Biochemist: The target is the bacterial divalent ion tolerance protein CutA1: MKAPNALVVVTTTETKEHAEFLARTLLEARLGTCVQIIPIHSLYRWQGAIESAGEYRLEIKTLLRCYPALERLILRHHPYETPEIIALPVVEGSAGYLEWLEGECRKA

The starting binder is a nanobody: EVQLVESGGGLVQPGRSLTLSCAASGFTISTYFLGWYRQAPGKQRELVAAIRRENPMYADSVKGRFTISRDNAKNSIYLQMNSLRPEDTALYYCAAFGGRPGSGYWGQGTQVTVSS

In silico complex, binder last:
């Protein structure tokens, strides 16, 4: 089974509580089927300096058709001014997993 | 000195209302992501309600009962809690996040107890 419509969407939040809220909200809206939440340490450029902070990375399993609505949901609820929101294509996946992903995401 | 100070907690009967207030000092809340969080004994802390600019958001467990608001002129954040239930019993925290990682402030909490 081809996977070109499957995506992993990545965003980050400052707190675990917000990551969990965002995950529950998007899952309830069927804009994704699985959200993995990973504590991370980030270094980033800000106003001419390199800053660091702890964050939580969300890895959201979803489909291309859900991406526009998913991006809007994330932007609406995100505490950062310019949040990381990127989509990574799933090149290959097991047929059963991809069928489950297709069936659990909202229809077009 | 930056402070967030919550008030308005207390003991109430089920079905009643409370208004929590959070007064901010040492910074201006107008551009911050503002939230109310709660922690019941033995439970993980959870986000209850938040507001970014004019966009409120709510946990499913409080939708239709709780309302978050802000008053930029008073530099204050509010949580109106209606139709209170025993499961709303928790320590409630106000928090503000400045739009980038590591820019957050937290209050010390105010206790809400809902019981007969």
């Amino acid at each position: 089974m081809k996977a070109p419509n499957a995506l992993v969407v990545v965003t980050t939040t400052e707190t675990k509580e917000h990551a969990e809220f965002l995950a529950r909200t998007l899952l309830e809206a069927r804009l994704g089927t699985c959200v993995q939440i990973i504590p991370i340490h980030s270094l980033y450029r800000w106003q001419g300096a390199i800053e660091s902070a702890g964050e939580y990375r969300l890895e959201i399993k979803t489909l291309l058709r859900c991406y526009p609505a998913l991006e809007r949901l994330i932007l609406r609820h995100h505490p950062y001014e310019t949040p990381e929101i990127i989509a990574l294509p799933v090149v290959e996946g097991s047929a059963g997993y991809l069928e489950w992903l297709e069936g659990e995401c909202r229809k077009a | 000195e930056v402070q967030l100070v919550e008030s308005g907690g207390g003991l109430v009967q089920p079905g009643r209302s409370l208004t929590l207030s959070c007064a901010a000092s040492g910074f201006t809340i107008s551009t911050y992501f503002l939230g109310w969080y709660r922690q019941a004994p033995g439970k993980q802390r959870e986000l209850v309600a938040a507001i970014r600019r004019e966009n409120p958001m709510y946990a499913d467990s409080v939708k239709g009962r709780f309302t978050i608001s802000r008053d930029n002129a008073k530099n204050s954040i509010y949580l109106q809690m209606n139709s209170l239930r025993p499961e709303d019993t928790a320590l409630y925290y106000c928090a503000a996040f400045g739009g980038r990682p590591g820019s957050g402030y937290w209050g010390q909490g105010t206790q809400v107890t809902v019981s007969s």

Where does it sit?

Structural biologist: It covers a helical face of the target, with E17, H18, F21, R76 and H77, and loops carrying E14, T15 and H78 to E81. Its CDR3 reaches the target's strand residues Y44, W46, E51 and E55. Numbering is sequential along each chain, with no antibody scheme. Every structure and effect on binding here is predicted, not measured.

Biochemist: Each round edits the current lead, the best binder so far. What does M57T in CDR2 do?

Structural biologist: It ranks lower. The binder's M57 lies against the target's F21 and H77, and the threonine variant cannot be placed reliably. A short, branched side chain may cover those rings poorly.

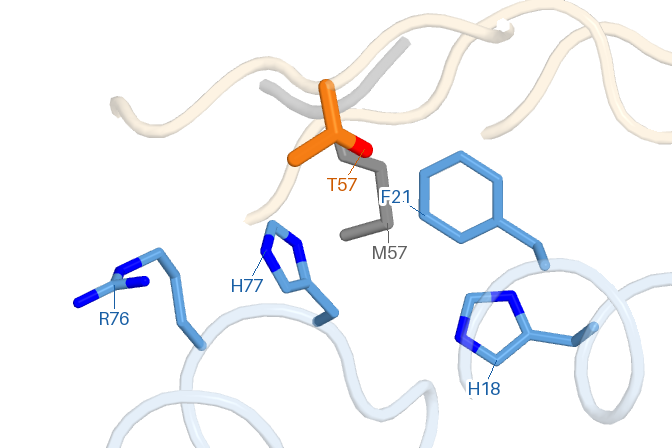
M57T, with the old side chain gray, the new one orange, and target H18, F21, R76 and H77 blue. Throughout, dashed lines are the polar contacts of just the one model drawn; the discussion ignores those that don't recur across predictions.

Biochemist: And G104S, in CDR3?

Structural biologist: The rank is about the same, so the swap is not kept. Glycine only grazes target E14, whereas serine hydrogen-bonds to it. However, the binder's S103 loses its backbone bond to E14, which may cancel the gain.

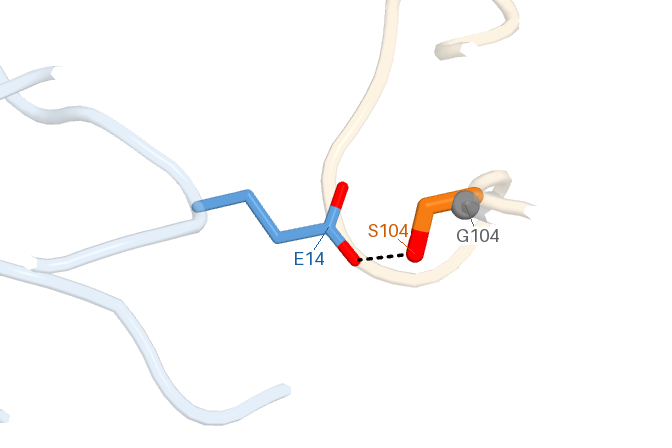
G104S beside target E14.

Biochemist: What about N55Q in CDR2?

Structural biologist: Predicted binding is essentially unchanged, and asparagine stays. It rests against target R76, which the longer glutamine only brushes, so that contact seems to contribute little.

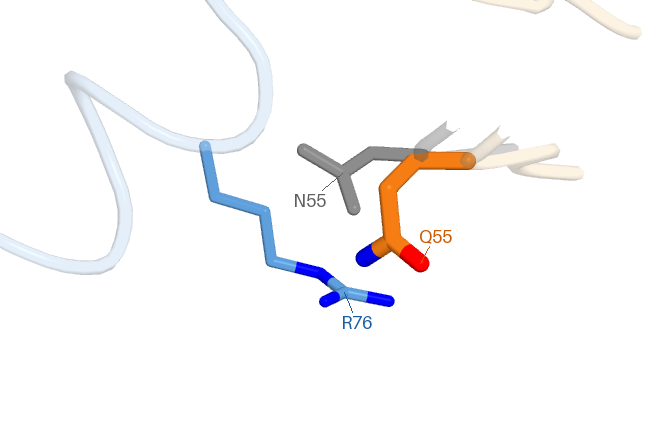
N55Q beside target R76.

Biochemist: Suppose N55Y comes with F97T in CDR3?

Structural biologist: The pair is inferior by the score. In the current lead, N55 meets target R76 and F97 covers target E14 and T15. Losing the large ring at 97 could be costly, but the variant has no dependable placement and the swaps cannot be separated.

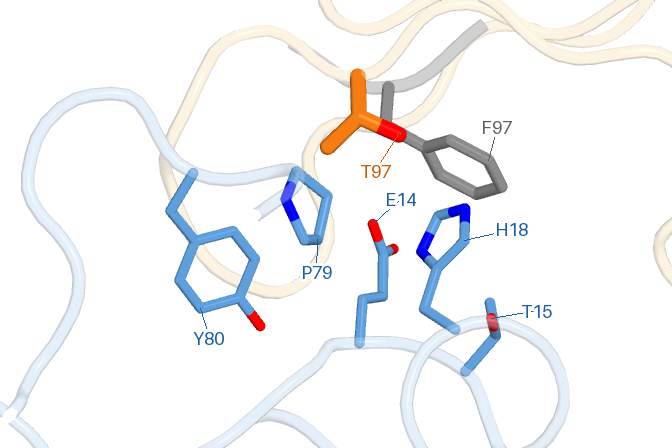
F97T with target E14, T15, H18, P79 and Y80.

Biochemist: How do M57H and the CDR3 swap G99I fare?

Structural biologist: They rank far lower. Beforehand, M57 contacts target F21 and H77, and G99 bonds backbone to backbone with target E81. The new arrangement is uncertain. Isoleucine may restrict a loop that needs glycine's flexibility, and histidine may be a poor substitute for nonpolar methionine.

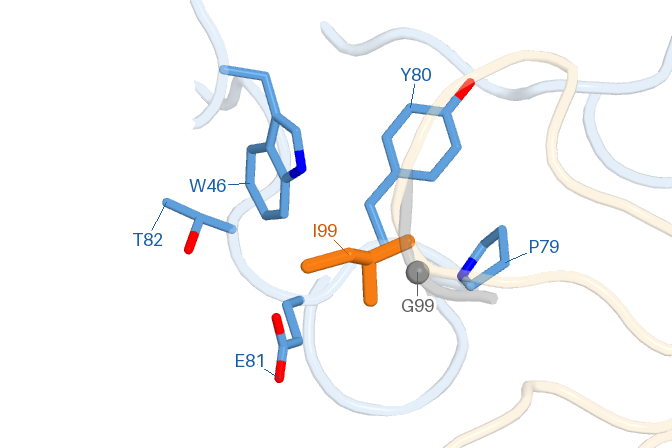
G99I, laid onto the earlier design's pose, with target W46, P79, Y80, E81 and T82.

Biochemist: And M57F with G102S in CDR3?

Structural biologist: Predicted binding is weaker. F57 retains the contacts with target F21 and H77, but S102 lacks glycine's backbone bond to target E14. Hydrogen bonds from G99 to target E81 and from R100 to target Y44 also go, while R100 gains a salt bridge to target E51 and F97 reaches target P79. CDR3 seems to shift, and either swap could be responsible.

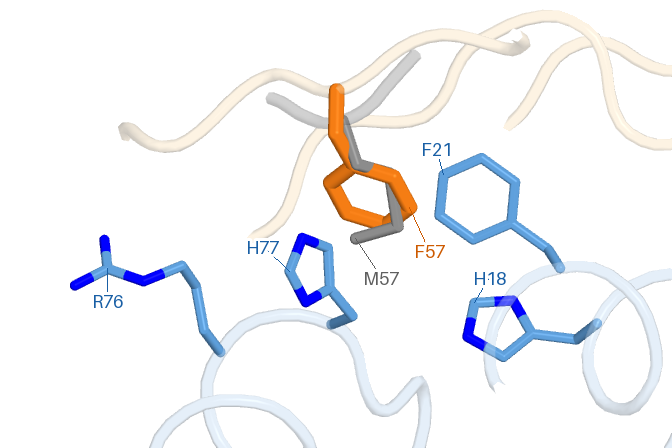
M57F with target H18, F21, R76 and H77.

Biochemist: What if M57F is paired with F33Y in CDR1?

Structural biologist: That ranks about level, and neither is kept. Y33 preserves the ring's contacts with target H18, H78 and P79 and adds a hydrogen bond to H18. F57 still meets target F21 and H77, though N55 leaves target R76. Phenylalanine at 57 thus appears tolerable in this pairing.

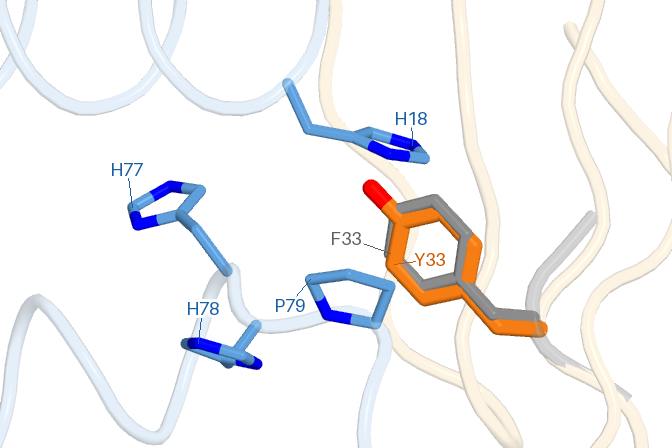
F33Y with target H18, H77, H78 and P79.

Biochemist: What comes of G104P?

Structural biologist: It is far inferior by the score. Glycine has only a glancing contact with target E14 to lose, and the variant gives no trustworthy complex. Proline's rigid backbone may distort the end of CDR3.

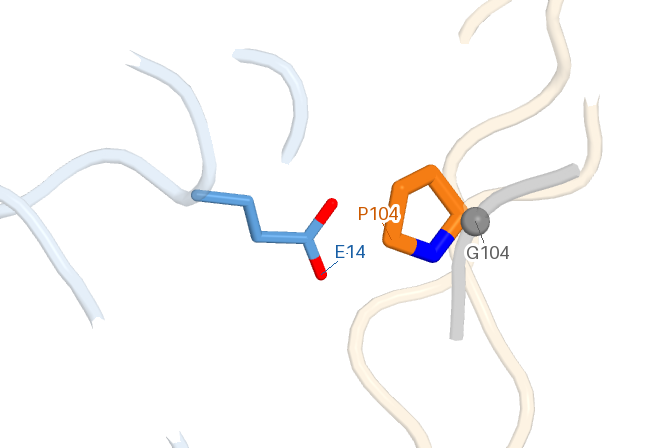
G104P beside target E14.

Biochemist: And F97E?

Structural biologist: It ranks lower. The ring lying over target E14 and T15 becomes a carboxylate. Lost packing and repulsion from E14 are both plausible, though the placement is too uncertain to confirm either.

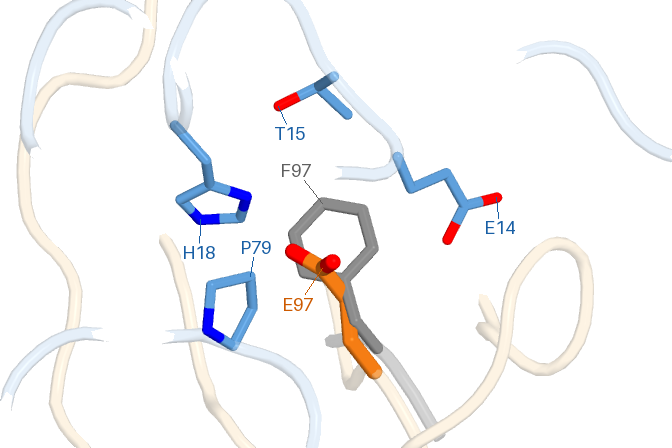
F97E with target E14, T15, H18 and P79.

Biochemist: How about R52K in CDR2 together with G102S?

Structural biologist: Predicted binding is stronger, and this becomes the current lead. R52 hydrogen-bonds to the target backbone at H78 and Y80. K52 keeps those bonds, adds the backbone of L75 and leans on H78; its compact charged tip may fit better among backbone carbonyls. This time S102 preserves the backbone bond to target E14. R100 again trades its bond to target Y44 for a salt bridge to E51, and G99 loses its bond to target E81. Neither swap is tested alone, so the credit belongs to the pair.

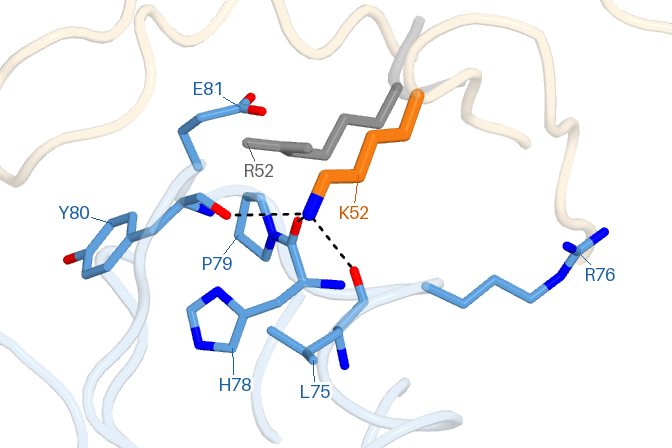
R52K with target L75, R76, H78, P79, Y80 and E81.

Biochemist: From there, what does Y58L in CDR2 do?

Structural biologist: It is inferior by the score. Both side chains only skim target F21, and N55 even gains a bond to the backbone of target R76. The contacts don't explain the drop.

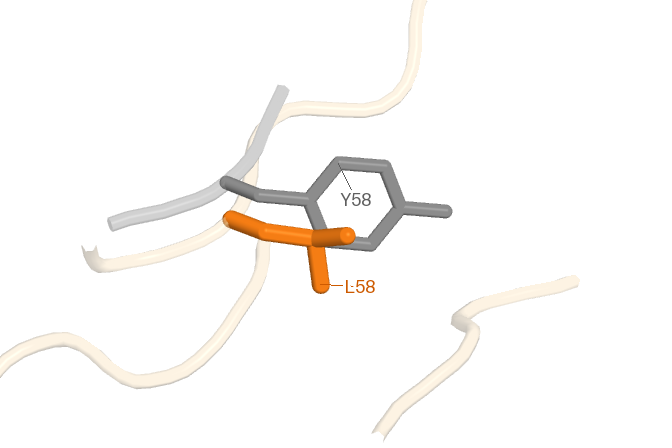
Y58L, with no target residue close enough to be drawn.

Biochemist: And M57T on this lead?

Structural biologist: It ranks far lower. Threonine still touches target F21 and H77, but S102 loses its backbone bond to target E14. A shorter side chain may change how the whole binder sits.

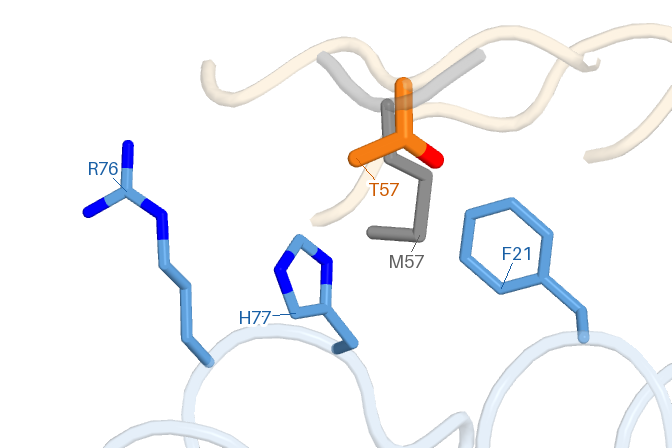
M57T with target F21, R76 and H77.

Biochemist: What about F97L and R100F, both in CDR3?

Structural biologist: Predicted binding is much weaker. F97 covers target E14, T15 and H18, whereas leucine merely brushes P79. F100 keeps contact with target W46 and adds Y44, but cannot form arginine's salt bridge to E51. P101 picks up target A53, yet the added packing apparently fails to offset the losses.

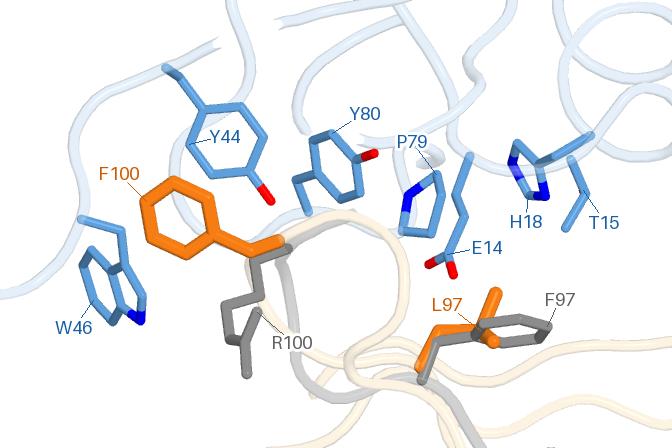
R100F and F97L with target E14, T15, H18, Y44, W46, P79 and Y80.

Biochemist: How does M57Y compare?

Structural biologist: It is far inferior by the score. No reliable structure shows what replaces methionine's contacts with target F21 and H77. A rigid ring extended by a hydroxyl may be too long or too polar there.

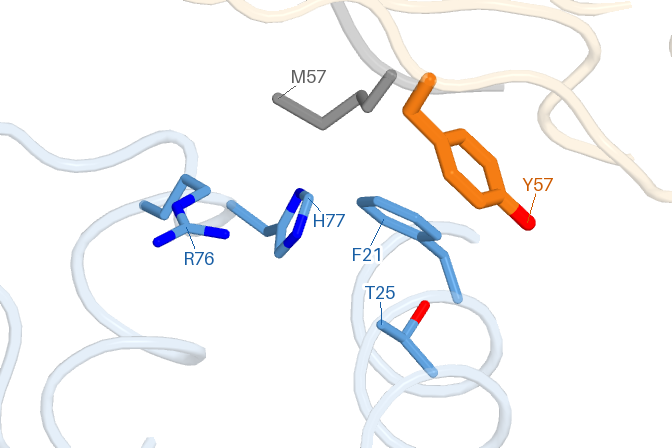
M57Y with target F21, T25, R76 and H77.

Biochemist: And P101Y in CDR3?

Structural biologist: The rank hardly moves, so proline stays. Proline contacts target Y44, E55 and Y80, while tyrosine lies against Y44 and W46. That aromatic packing may balance the loss of R100's salt bridge and of contacts from F33 to target H78 and F97 to target E14.

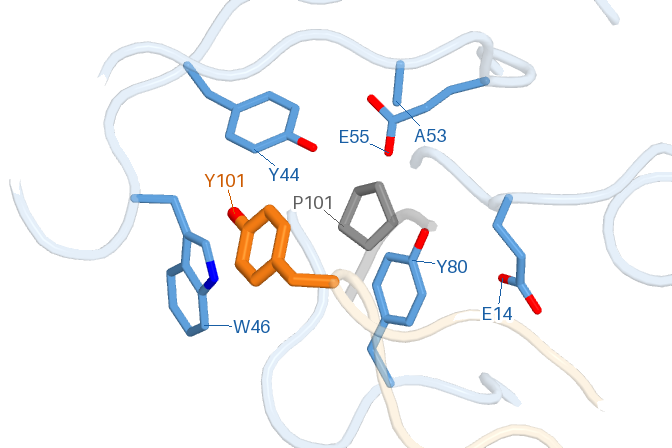
P101Y with target E14, Y44, W46, A53, E55 and Y80.

Biochemist: What does G104S do on this lead?

Structural biologist: It ranks higher and is carried forward. Serine again turns a faint contact with target E14 into a hydrogen bond, now without costing a neighbour its bond to E14. The binder's framework Q44 also bonds to target K16, although N55 loses a bond to target R76 and P101 leaves target Y44 and E55. The same swap is neutral in the starting design, so its value appears to depend on K52, S102 or both.

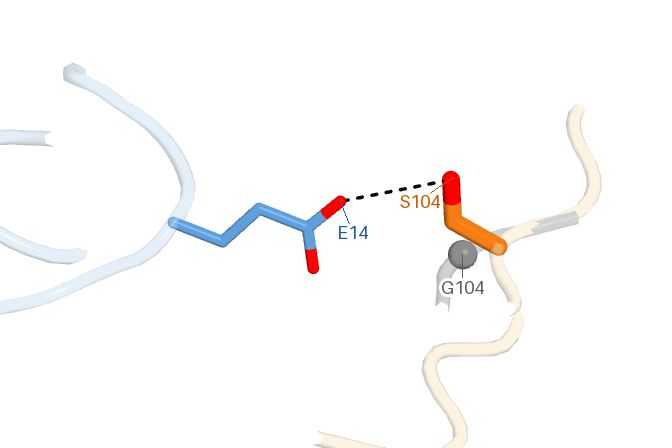
G104S beside target E14.

Biochemist: And a round with G99L?

Structural biologist: Predicted binding is far weaker. Glycine sits lightly by target E14 and Y80. Leucine reaches target W46 and P101 gains target Y80, but framework Y37 loses target E17. As with isoleucine, bulk here may force the loop into a less suitable shape.

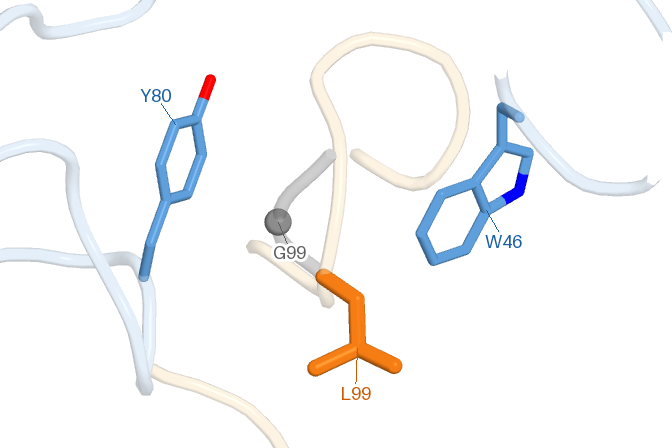
G99L with target W46 and Y80.

Biochemist: What about K52Q with M57L?

Structural biologist: The pair ranks far lower. Glutamine removes the charge facing the target backbone at L75, H78 and Y80, and leucine changes the shape presented to target F21 and H77. Either could matter, and the variant's position is unresolved.

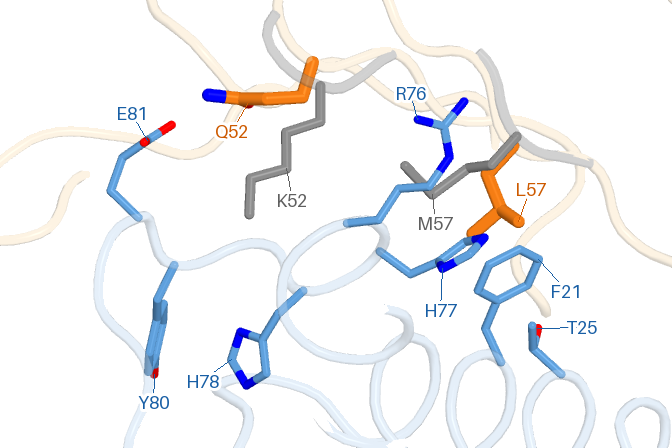
K52Q and M57L, laid onto the earlier design's pose, with target F21, T25, R76, H77, H78, Y80 and E81.

Biochemist: Which design is best overall?

Structural biologist: The one carrying R52K, G102S and G104S. It ranks far higher than the start, with moderate confidence in its predicted interface. Its sequence is: EVQLVESGGGLVQPGRSLTLSCAASGFTISTYFLGWYRQAPGKQRELVAAIKRENPMYADSVKGRFTISRDNAKNSIYLQMNSLRPEDTALYYCAAFGGRPSSSYWGQGTQVTVSS

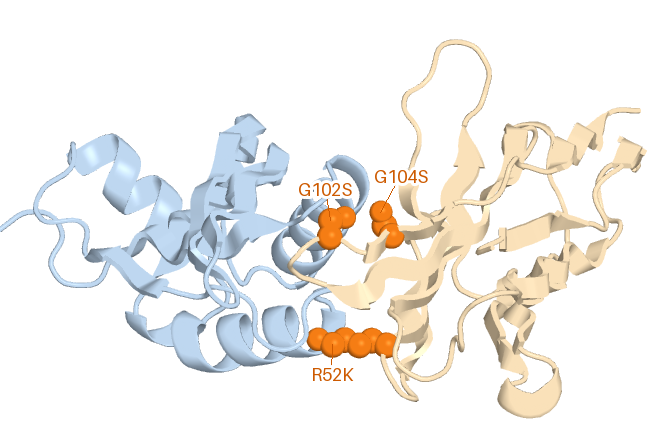
The final complex, with the target pale blue, the binder pale orange and the side chains that differ from the start as orange spheres.

Biochemist: So what does this target want from a binder?

Structural biologist: The predictions favor lysine at 52, bonding to the target backbone at L75, H78 and Y80, combined with serines at 102 and 104 that bond to target E14. They favor flexible, nonpolar methionine at 57 against target F21 and H77, phenylalanine at 97 over target E14, T15 and H18, and an aromatic ring at 33 by target H18 and P79. Around these, the final binder's R45, R53 and R100 pair with target E17, E81 and E55, respectively. Positions 55 and 101 allow some change.

The predictions argue against threonine or tyrosine at 57, leucine at 58, an acid at 97, bulk at 99 and proline at 104. Removing the charge at 52 or 100 also looks risky, though that evidence comes only from paired swaps.